An arginine one place from the end of its chain marked the site studied here on UPF0235 protein E6J17_04835, from the Terrabacteria group. It sat in a terminal loop, beside a set of strands that mixed small and aliphatic side chains with long polar ones. The binder was a nanobody of 113 residues. Every structure and outcome below was computed, so the verdicts reflect predicted interfaces and no measured affinity.

Target sequence: MTENEVRFAVRLTPRGGSDAVEGVVDGVLRARVAAPPVEGAANQALLRLLADELGVARRAVRLVAGAAGRQKLVVVEGMTPGEVLARWPGLRV

Starting nanobody sequence: QVQLQESGGGLVQAGGSLRLSCAASGNISSTYNMGWYRQAPGKEREFVAAIMVTGITFYADSVKGRFTISRDNAKNTVYLQMNSLKPEDTAVYYCASLSGEYWGQGTQVTVSS

Predicted starting complex, target first:
């Protein structure tokens, strides 16, 4: 059964400047957030950034795993793998 | 036709170990990010572990340090090694691609106290 949920890995790098998706490296989305590397703040900034980039509701983007650490597993509801890949070519989903 | 098939479930005493296998058709396990989910009676299905095509792994907090996901691309098989099992690990375990496209039928794991 095909679901409208897409899961992918994100490597989150704290930079202290701005929130941005930096691109795809080796099938993994690279992203940066300004928020402090405190578990809740950086993760929420990441989820907001991804929702804005994909044009979906904030609640449609959730963290599945990786709350502590730089590697995050994210799920997006309401999109197909093809739609996510169209936005970020090379991402492994 | 079955595209993912779990095996290795069973009854085990608390503190024991089981190794689940997920045999995949064709190259599914090497092409997709793969994961394990579980569902206990009366509960929603929950994430257990994932292995990315790149080899990066993720675990639910409740299993971290006890479970290990791995993949053997030559055998087109994904494994879940479950150690230090607890009664709360009792569930049907499902192998799936993280895309949601492929799901196995599930294998029962029962941990007695």

Residues were numbered sequentially along each chain, without an antibody numbering scheme. In the starting model, the nanobody's Thr31 and Asn33 in CDR1 and Val53 in CDR2 met that arginine, Arg92. Its Phe47, Met52, Ile56, Phe58 and Leu98 lay against the target's strands, and its Tyr37 formed a hydrogen bond to target Arg7. Each variant was made from, and compared with, the best design so far, called the baseline.

The first mutation, F58M, replaced a CDR2 ring that rested on target Ala9, Ala65, Gln71, Lys72 and Leu73. Under F58M, predicted affinity for the target fell sharply. The variant could not be placed reliably on the target and was dropped. Methionine is hydrophobic but flexible, and it probably could not cover this patch as a flat, rigid ring did.

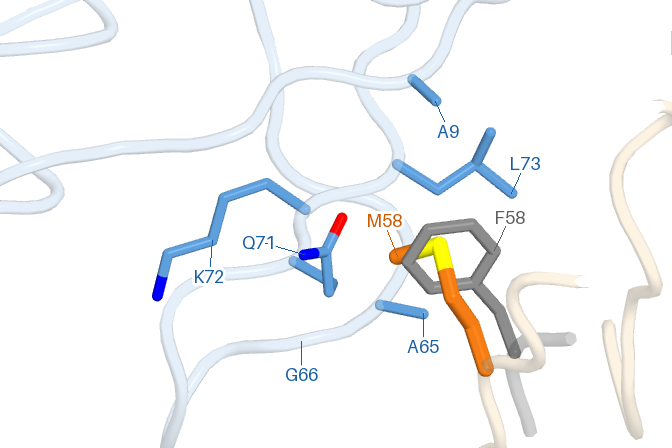
F58M is shown with the old side chain in gray, the new one in orange, and target residues, including Ala9, Ala65, Gln71 and Leu73, in blue. These views use one predicted model apiece and draw its polar contacts as dashes; some don't hold up in repeat predictions, and the text doesn't count them.

S99I changed a CDR3 serine that only grazed target Glu5 and Pro81. The variant's predicted affinity was maintained, and the baseline stayed as it was. Isoleucine settled against target Val93, while the nanobody's Leu98 lost its packing on target Leu73. One hydrophobic contact may simply have been traded for another.

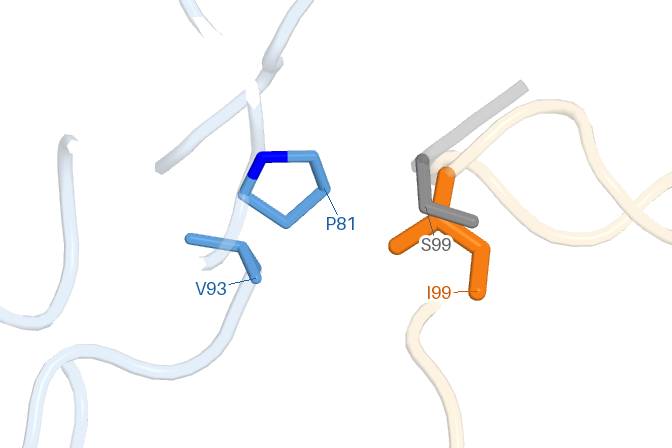
S99I is shown beside target Pro81 and Val93.

F58L put a branched aliphatic side chain in place of the ring lying across target Ala9, Ala65 and Gln71 through Leu73. The prediction for F58L was that binding was far down. No dependable arrangement of the complex emerged, and phenylalanine was kept. Taken with the methionine result, this suggested that hydrophobicity alone was insufficient and that the patch favored the breadth of an aromatic ring.

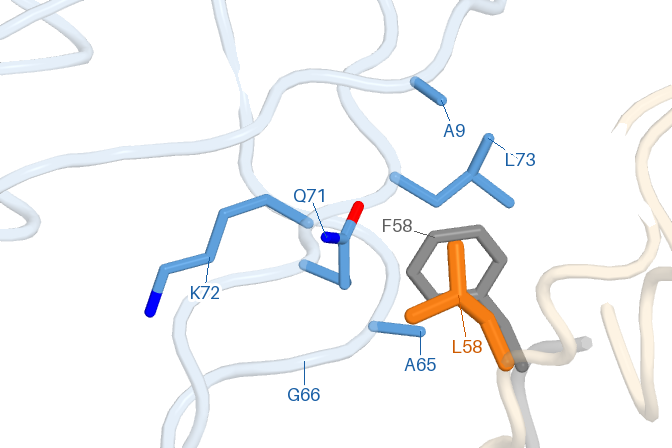
F58L is shown among target Ala9, Ala65, Gln71, Lys72 and Leu73.

G100L added a side chain to a CDR3 glycine that had only a glancing contact with target Thr2. Modelled binding strength seemed higher than for the baseline, and G100L was carried forward. Leucine brushed target Met1, Glu5 and Arg7. Its neighbor Ser99 gained a hydrogen bond to the backbone of target Arg7, although the nanobody's Met52 came away from target Leu73. Because leucine itself touched so little, the benefit may have come from restricting a flexible loop.

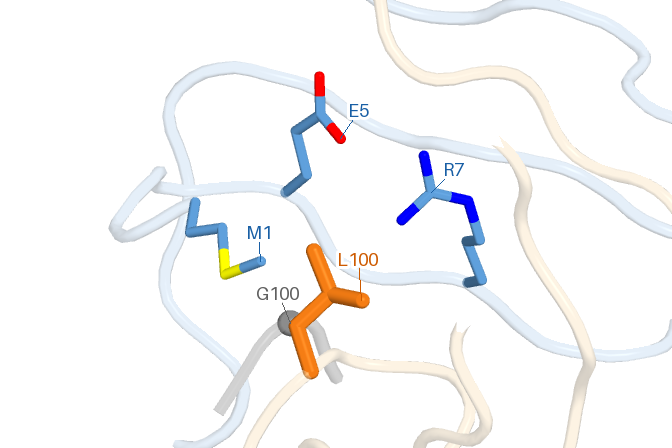
G100L is shown with target Met1, Glu5 and Arg7.

Y59F removed the hydroxyl from a CDR2 tyrosine that scarcely reached target Ala65. Its predicted effect on binding was neutral, and it was not adopted. Phenylalanine kept the same faint contact, which suggested that the hydroxyl contributed little to the interface.

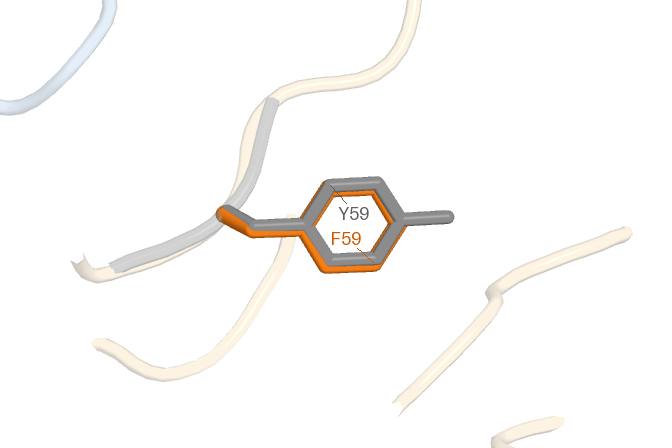
Y59F is shown with no target residue near enough to be drawn.

A50K introduced a long, positively charged side chain at a CDR2 alanine lightly touching target Leu73. Under A50K, computed affinity went down, so alanine stayed. The nanobody took up a different pose, in which the lysine lay against target Glu83, formed a salt bridge with it, and hydrogen bonded to the backbone of target Gly78. Lysine probably did not fit beside the original hydrophobic patch. Its attractive new contacts belonged to a rearranged complex that was less favorable as a whole.

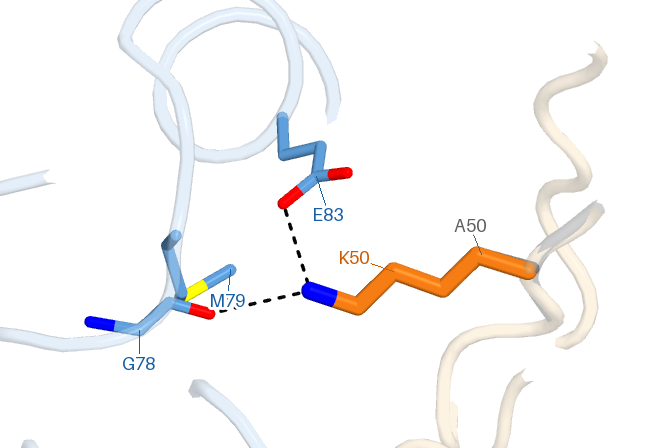
A50K is shown near target Gly78, Met79 and Glu83, with the old binder laid onto the new pose.

Y32G/N33H altered adjacent CDR1 residues: Tyr32 skimmed target Arg92, and Asn33 hydrogen bonded to that residue's backbone. The variant's predicted affinity decreased greatly, and both mutations were discarded. His33 kept the hydrogen bond and leaned on the arginine, but Gly32 made no consistent contact, and the nanobody's Ser99 lost its bond to target Arg7. Glycine may have loosened CDR1, or histidine may have crowded the interface. The pair did not separate these possibilities.

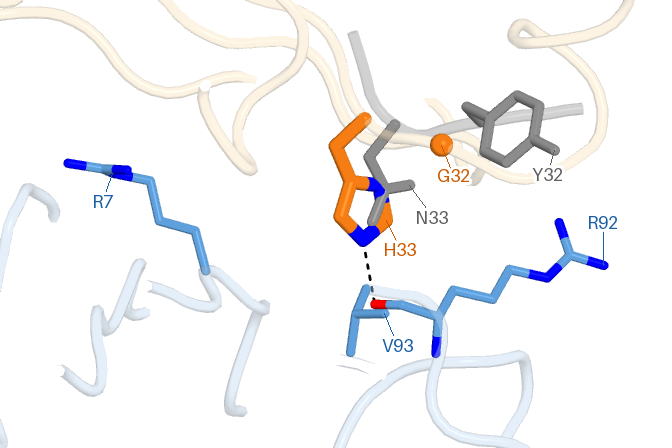
Y32G/N33H is shown with target Arg7, Arg92 and Val93.

Y59L/L98D changed both the CDR2 tyrosine near target Ala65 and a CDR3 leucine packed against target Arg7. The computed verdict was that binding was steeply down, and the baseline was retained. Leu59 still grazed the alanine, Asp98 still lay against the arginine, and the nanobody's Met52 regained target Leu73. Aspartate might have seemed a natural partner for arginine, but no salt bridge appeared. Partly burying a charge could explain the loss, though removal of the ring at position 59 could also have contributed.

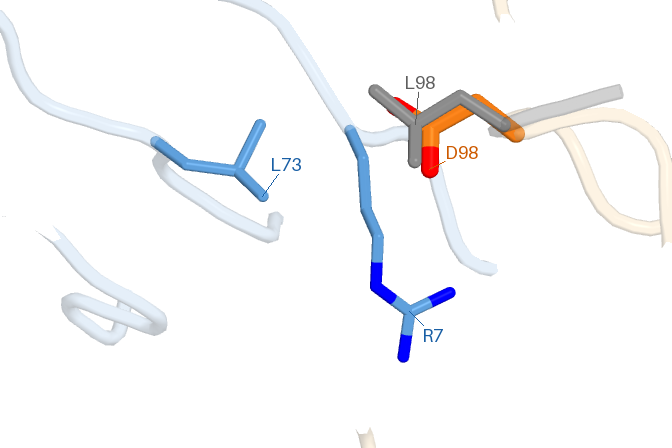
L98D is shown beside target Arg7 and Leu73.

T57I/L100N paired a mutation at a CDR2 threonine lacking any steady target contact with one at the CDR3 leucine that brushed target Met1, Glu5 and Arg7. Predicted binding strength appeared higher than for the baseline, and this variant took its place. Asn100 packed against target Met1 and hydrogen bonded to the backbone of target Glu3. The nanobody's Leu98 gained a backbone-to-backbone hydrogen bond with target Arg7, while Ser99 gave up its own bond to that residue. A compact amide plausibly suited the exposed backbone at the target's N-terminus. Ile57 made no steady contact, but an indirect contribution from it could not be excluded.

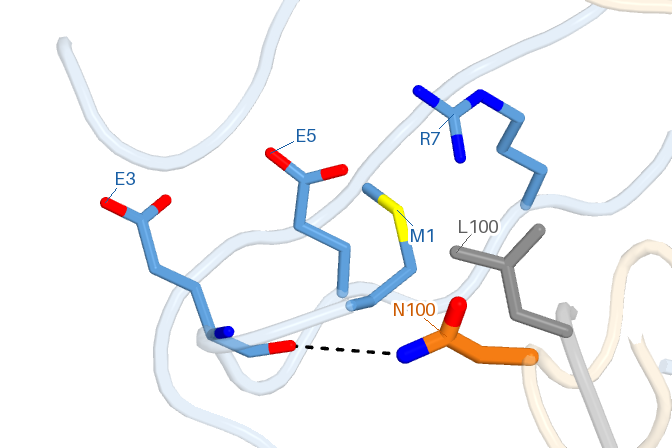
L100N is shown with target Met1, Glu3, Glu5 and Arg7.

S99A/N100Y replaced the CDR3 serine, now resting on target Pro81 and Val93, and the asparagine engaging target Met1 and Glu3. The modelled effect on binding was negative, and neither mutation was kept. Ala99 held only the valine contact, Tyr100 found no steady partner, and the backbone bond between nanobody Leu98 and target Arg7 disappeared. The nanobody's Asn33 gained a bond to the backbone of target Val93, and its Met52 reached target Leu73. These gains apparently did not offset the loosening of CDR3, for which either mutation could have been responsible.

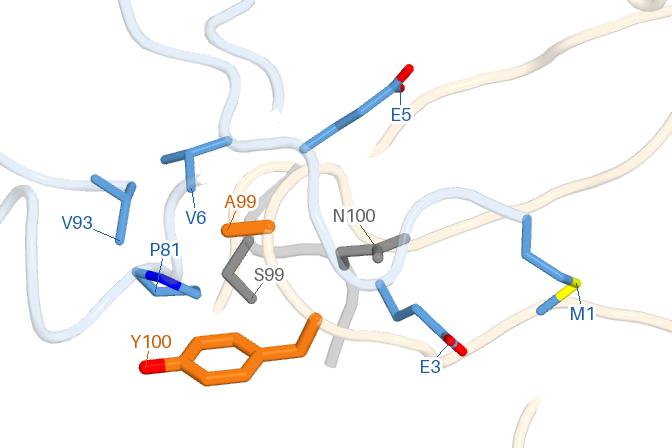
S99A/N100Y is shown with target Met1, Glu3, Glu5, Pro81 and Val93.

V53Q placed a longer, polar side chain at a CDR2 valine that, in this baseline, just reached target Arg92. Under V53Q, expected affinity went down, and valine was retained. Glutamine packed against the arginine and hydrogen bonded to the backbone of target Asp26, while the nanobody's Met52 picked up target Leu73. These added contacts did not explain the decline. One possibility was that the short, β-branched valine supported the loop's shape better.

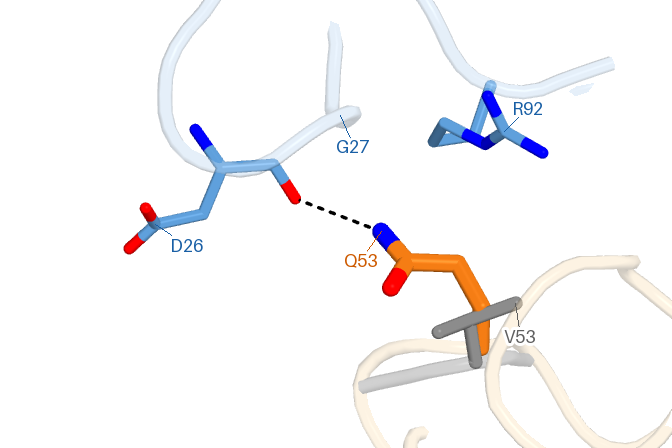
V53Q is shown beside target Asp26, Gly27 and Arg92.

N33W/S99I enlarged both the CDR1 asparagine bonded to the backbone of target Arg92 and the CDR3 serine against target Pro81 and Val93. The variant's predicted affinity decreased drastically. It yielded no trustworthy pose and was set aside. Since S99I alone had been tolerated, albeit on an earlier baseline, the likelier cause was a bulky indole at a position suited to a small hydrogen-bonding group.

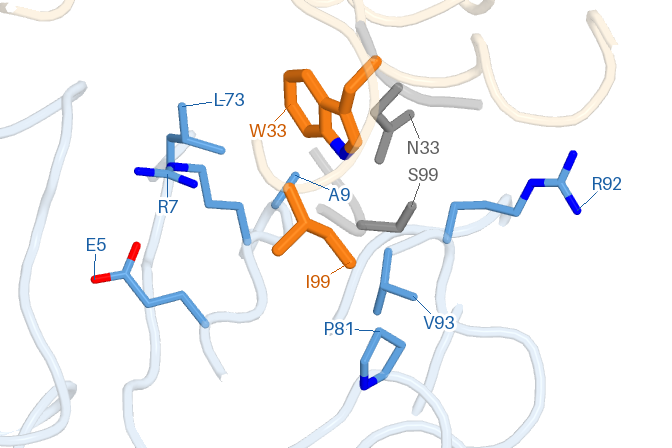
N33W/S99I is shown with target residues including Arg7, Pro81, Arg92 and Val93.

V53I/F58V lengthened the CDR2 valine near target Arg92 and exchanged the ring on target Ala9, Ala65 and Gln71 through Leu73 for a short, branched side chain. The predicted call was that binding was far down. The nanobody's placement was too uncertain for contacts to be read, and the baseline stood. Loss of the ring was the probable cause, given F58M and F58L, although V53I was not tested alone.

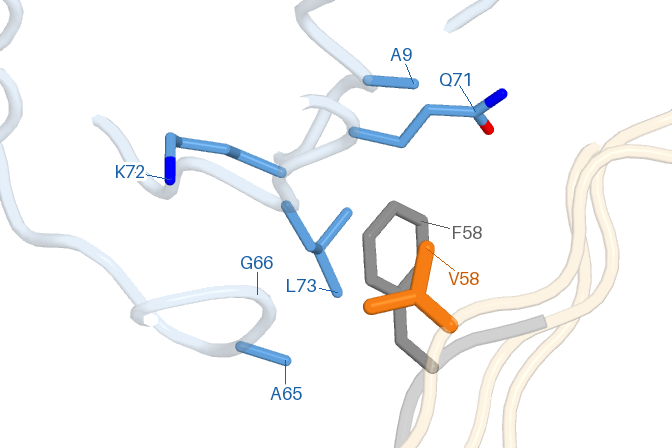
F58V is shown among target Ala9, Ala65, Gln71, Lys72 and Leu73.

N33Q extended by one methylene the CDR1 amide that bonded to the backbone of target Arg92. Computed binding strength seemed lower than for the baseline, so asparagine stayed. Glutamine lost that bond and only skimmed target Arg7, Phe8, Arg92 and Val93. The nanobody's Met52 shifted from target Ala9 to Phe8 and Leu73, and target Arg7 lost both its packing with nanobody Tyr37 and its backbone bond with nanobody Leu98. With the functional group unchanged, the result pointed to side-chain length as important here.

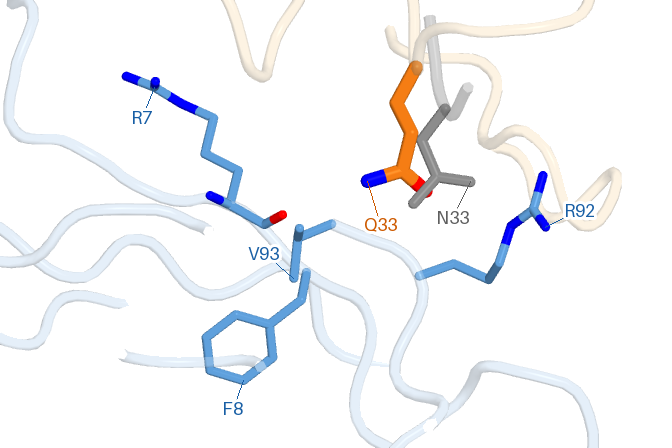
N33Q is shown with target Arg7, Phe8, Arg92 and Val93.

V53W brought a large aromatic side chain to the CDR2 position at the edge of target Arg92. Its predicted effect on binding was negative, and it was not carried forward. Tryptophan lay against target Asp26 and Arg92, so the contacts again offered no explanation. As with glutamine, accommodating a larger residue may have cost more than the extra contact returned.

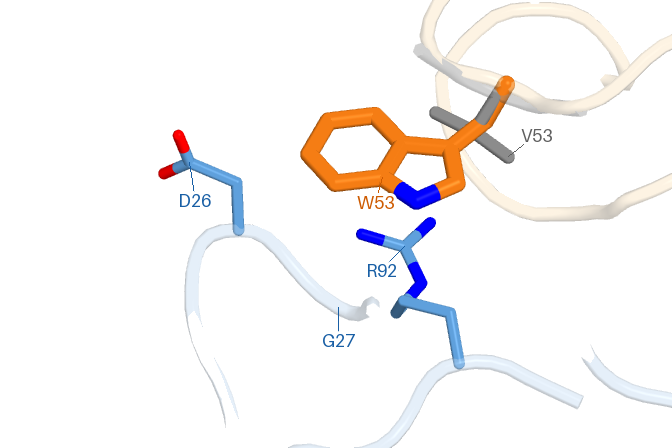
V53W is shown beside target Asp26, Gly27 and Arg92.

S99F substituted a phenyl-bearing side chain for the CDR3 serine touching target Pro81 and Val93. Under S99F, modelled affinity went down, and serine was kept. Phenylalanine retained the proline contact but lost the valine. Elsewhere, the nanobody gained hydrogen bonds from Asn33 to target Val93 and from Leu98 to target Arg7, along with packing of Met52 on target Leu73. The contacts gave no clear reason for the loss, though a position that had tolerated isoleucine may have lacked room for a ring.

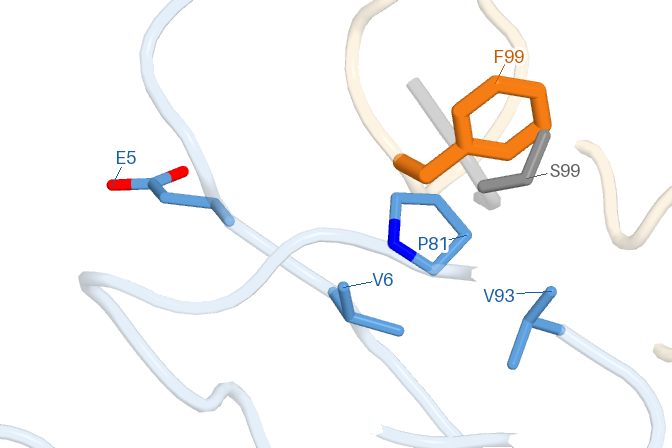
S99F is shown with target Glu5, Val6, Pro81 and Val93.

N100G restored the starting glycine in CDR3, removing the side chain that lay against target Met1 and bonded to the backbone of target Glu3. The variant's predicted affinity decreased sharply, and asparagine remained. Glycine made only faint contact with target Thr2 and Glu5. Because the nanobody's Ile57 was still present, this comparison isolated the advantage of asparagine over glycine, which probably came from both direct contact and a less flexible loop.

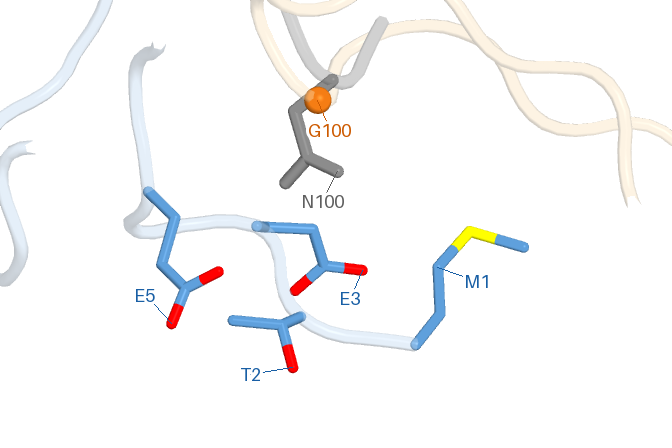
N100G is shown with target Met1, Thr2, Glu3 and Glu5.

T54N exchanged one small polar residue for another at a CDR2 position lightly touching target Asp26. The prediction for T54N was that binding was up, and the variant became the baseline. Asn54 only grazed target Asp26 and Val28, but the nanobody's Asn33 gained packing on target Arg92 and a backbone-to-backbone hydrogen bond with target Val93. The benefit was probably indirect, with an adjustment in CDR2 letting CDR1 sit closer to the target's C-terminus.

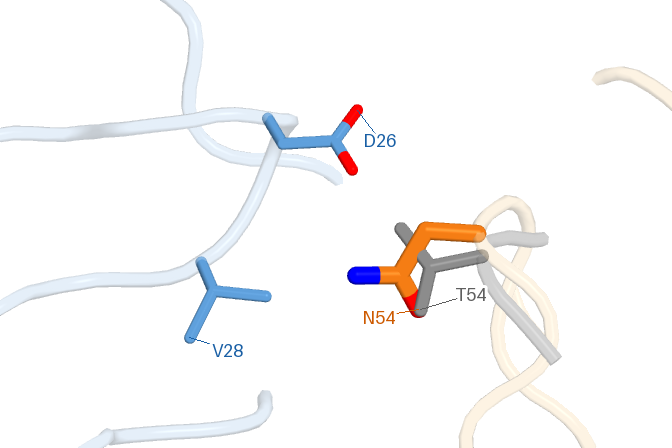
T54N is shown beside target Asp26 and Val28.

The best design overall was therefore T54N/T57I/G100N relative to the starting nanobody. It was predicted to bind far better than the start, and its interface was modelled with confidence.

Final nanobody sequence: QVQLQESGGGLVQAGGSLRLSCAASGNISSTYNMGWYRQAPGKEREFVAAIMVNGIIFYADSVKGRFTISRDNAKNTVYLQMNSLKPEDTAVYYCASLSNEYWGQGTQVTVSS

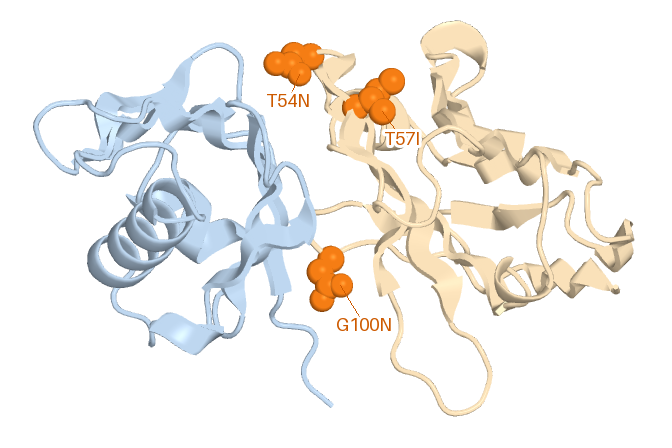
The whole final complex is shown with the target in pale blue, the binder in pale orange, and the side chains that differ from the start as orange spheres.

The predictions favored a binder that covered the target's strands with hydrophobic side chains and held both ends of the target chain with hydrogen bonds. On the strands, they called for the aromatic ring of nanobody Phe58 over target Ala9, Ala65 and Gln71 through Leu73. Around it, the nanobody set Phe47 against target Val64 and Leu73, Met52 against target Ala9, and Tyr37 and Leu98 against target Arg7, although none of these supporting residues was mutated alone. At the chain ends, short amides were preferred: nanobody Asn33 for the backbone of target Arg92 and Val93, and nanobody Asn100 for the backbone of target Glu3. Around the rim, the nanobody fared best with compact residues, namely Val53, Asn54 and Ser99.

The predictions argued against methionine or aliphatic side chains at binder position 58, anything larger than asparagine at 33, glycine at 100, lysine at 50, long or bulky residues at 53, and phenylalanine at 99. Aspartate at 98 and tyrosine at 100 were also suspect, though each was seen only alongside another mutation. Extra contact from a larger side chain was a poor guide, whereas each predicted improvement kept the central ring and came with new hydrogen bonding to the target's backbone.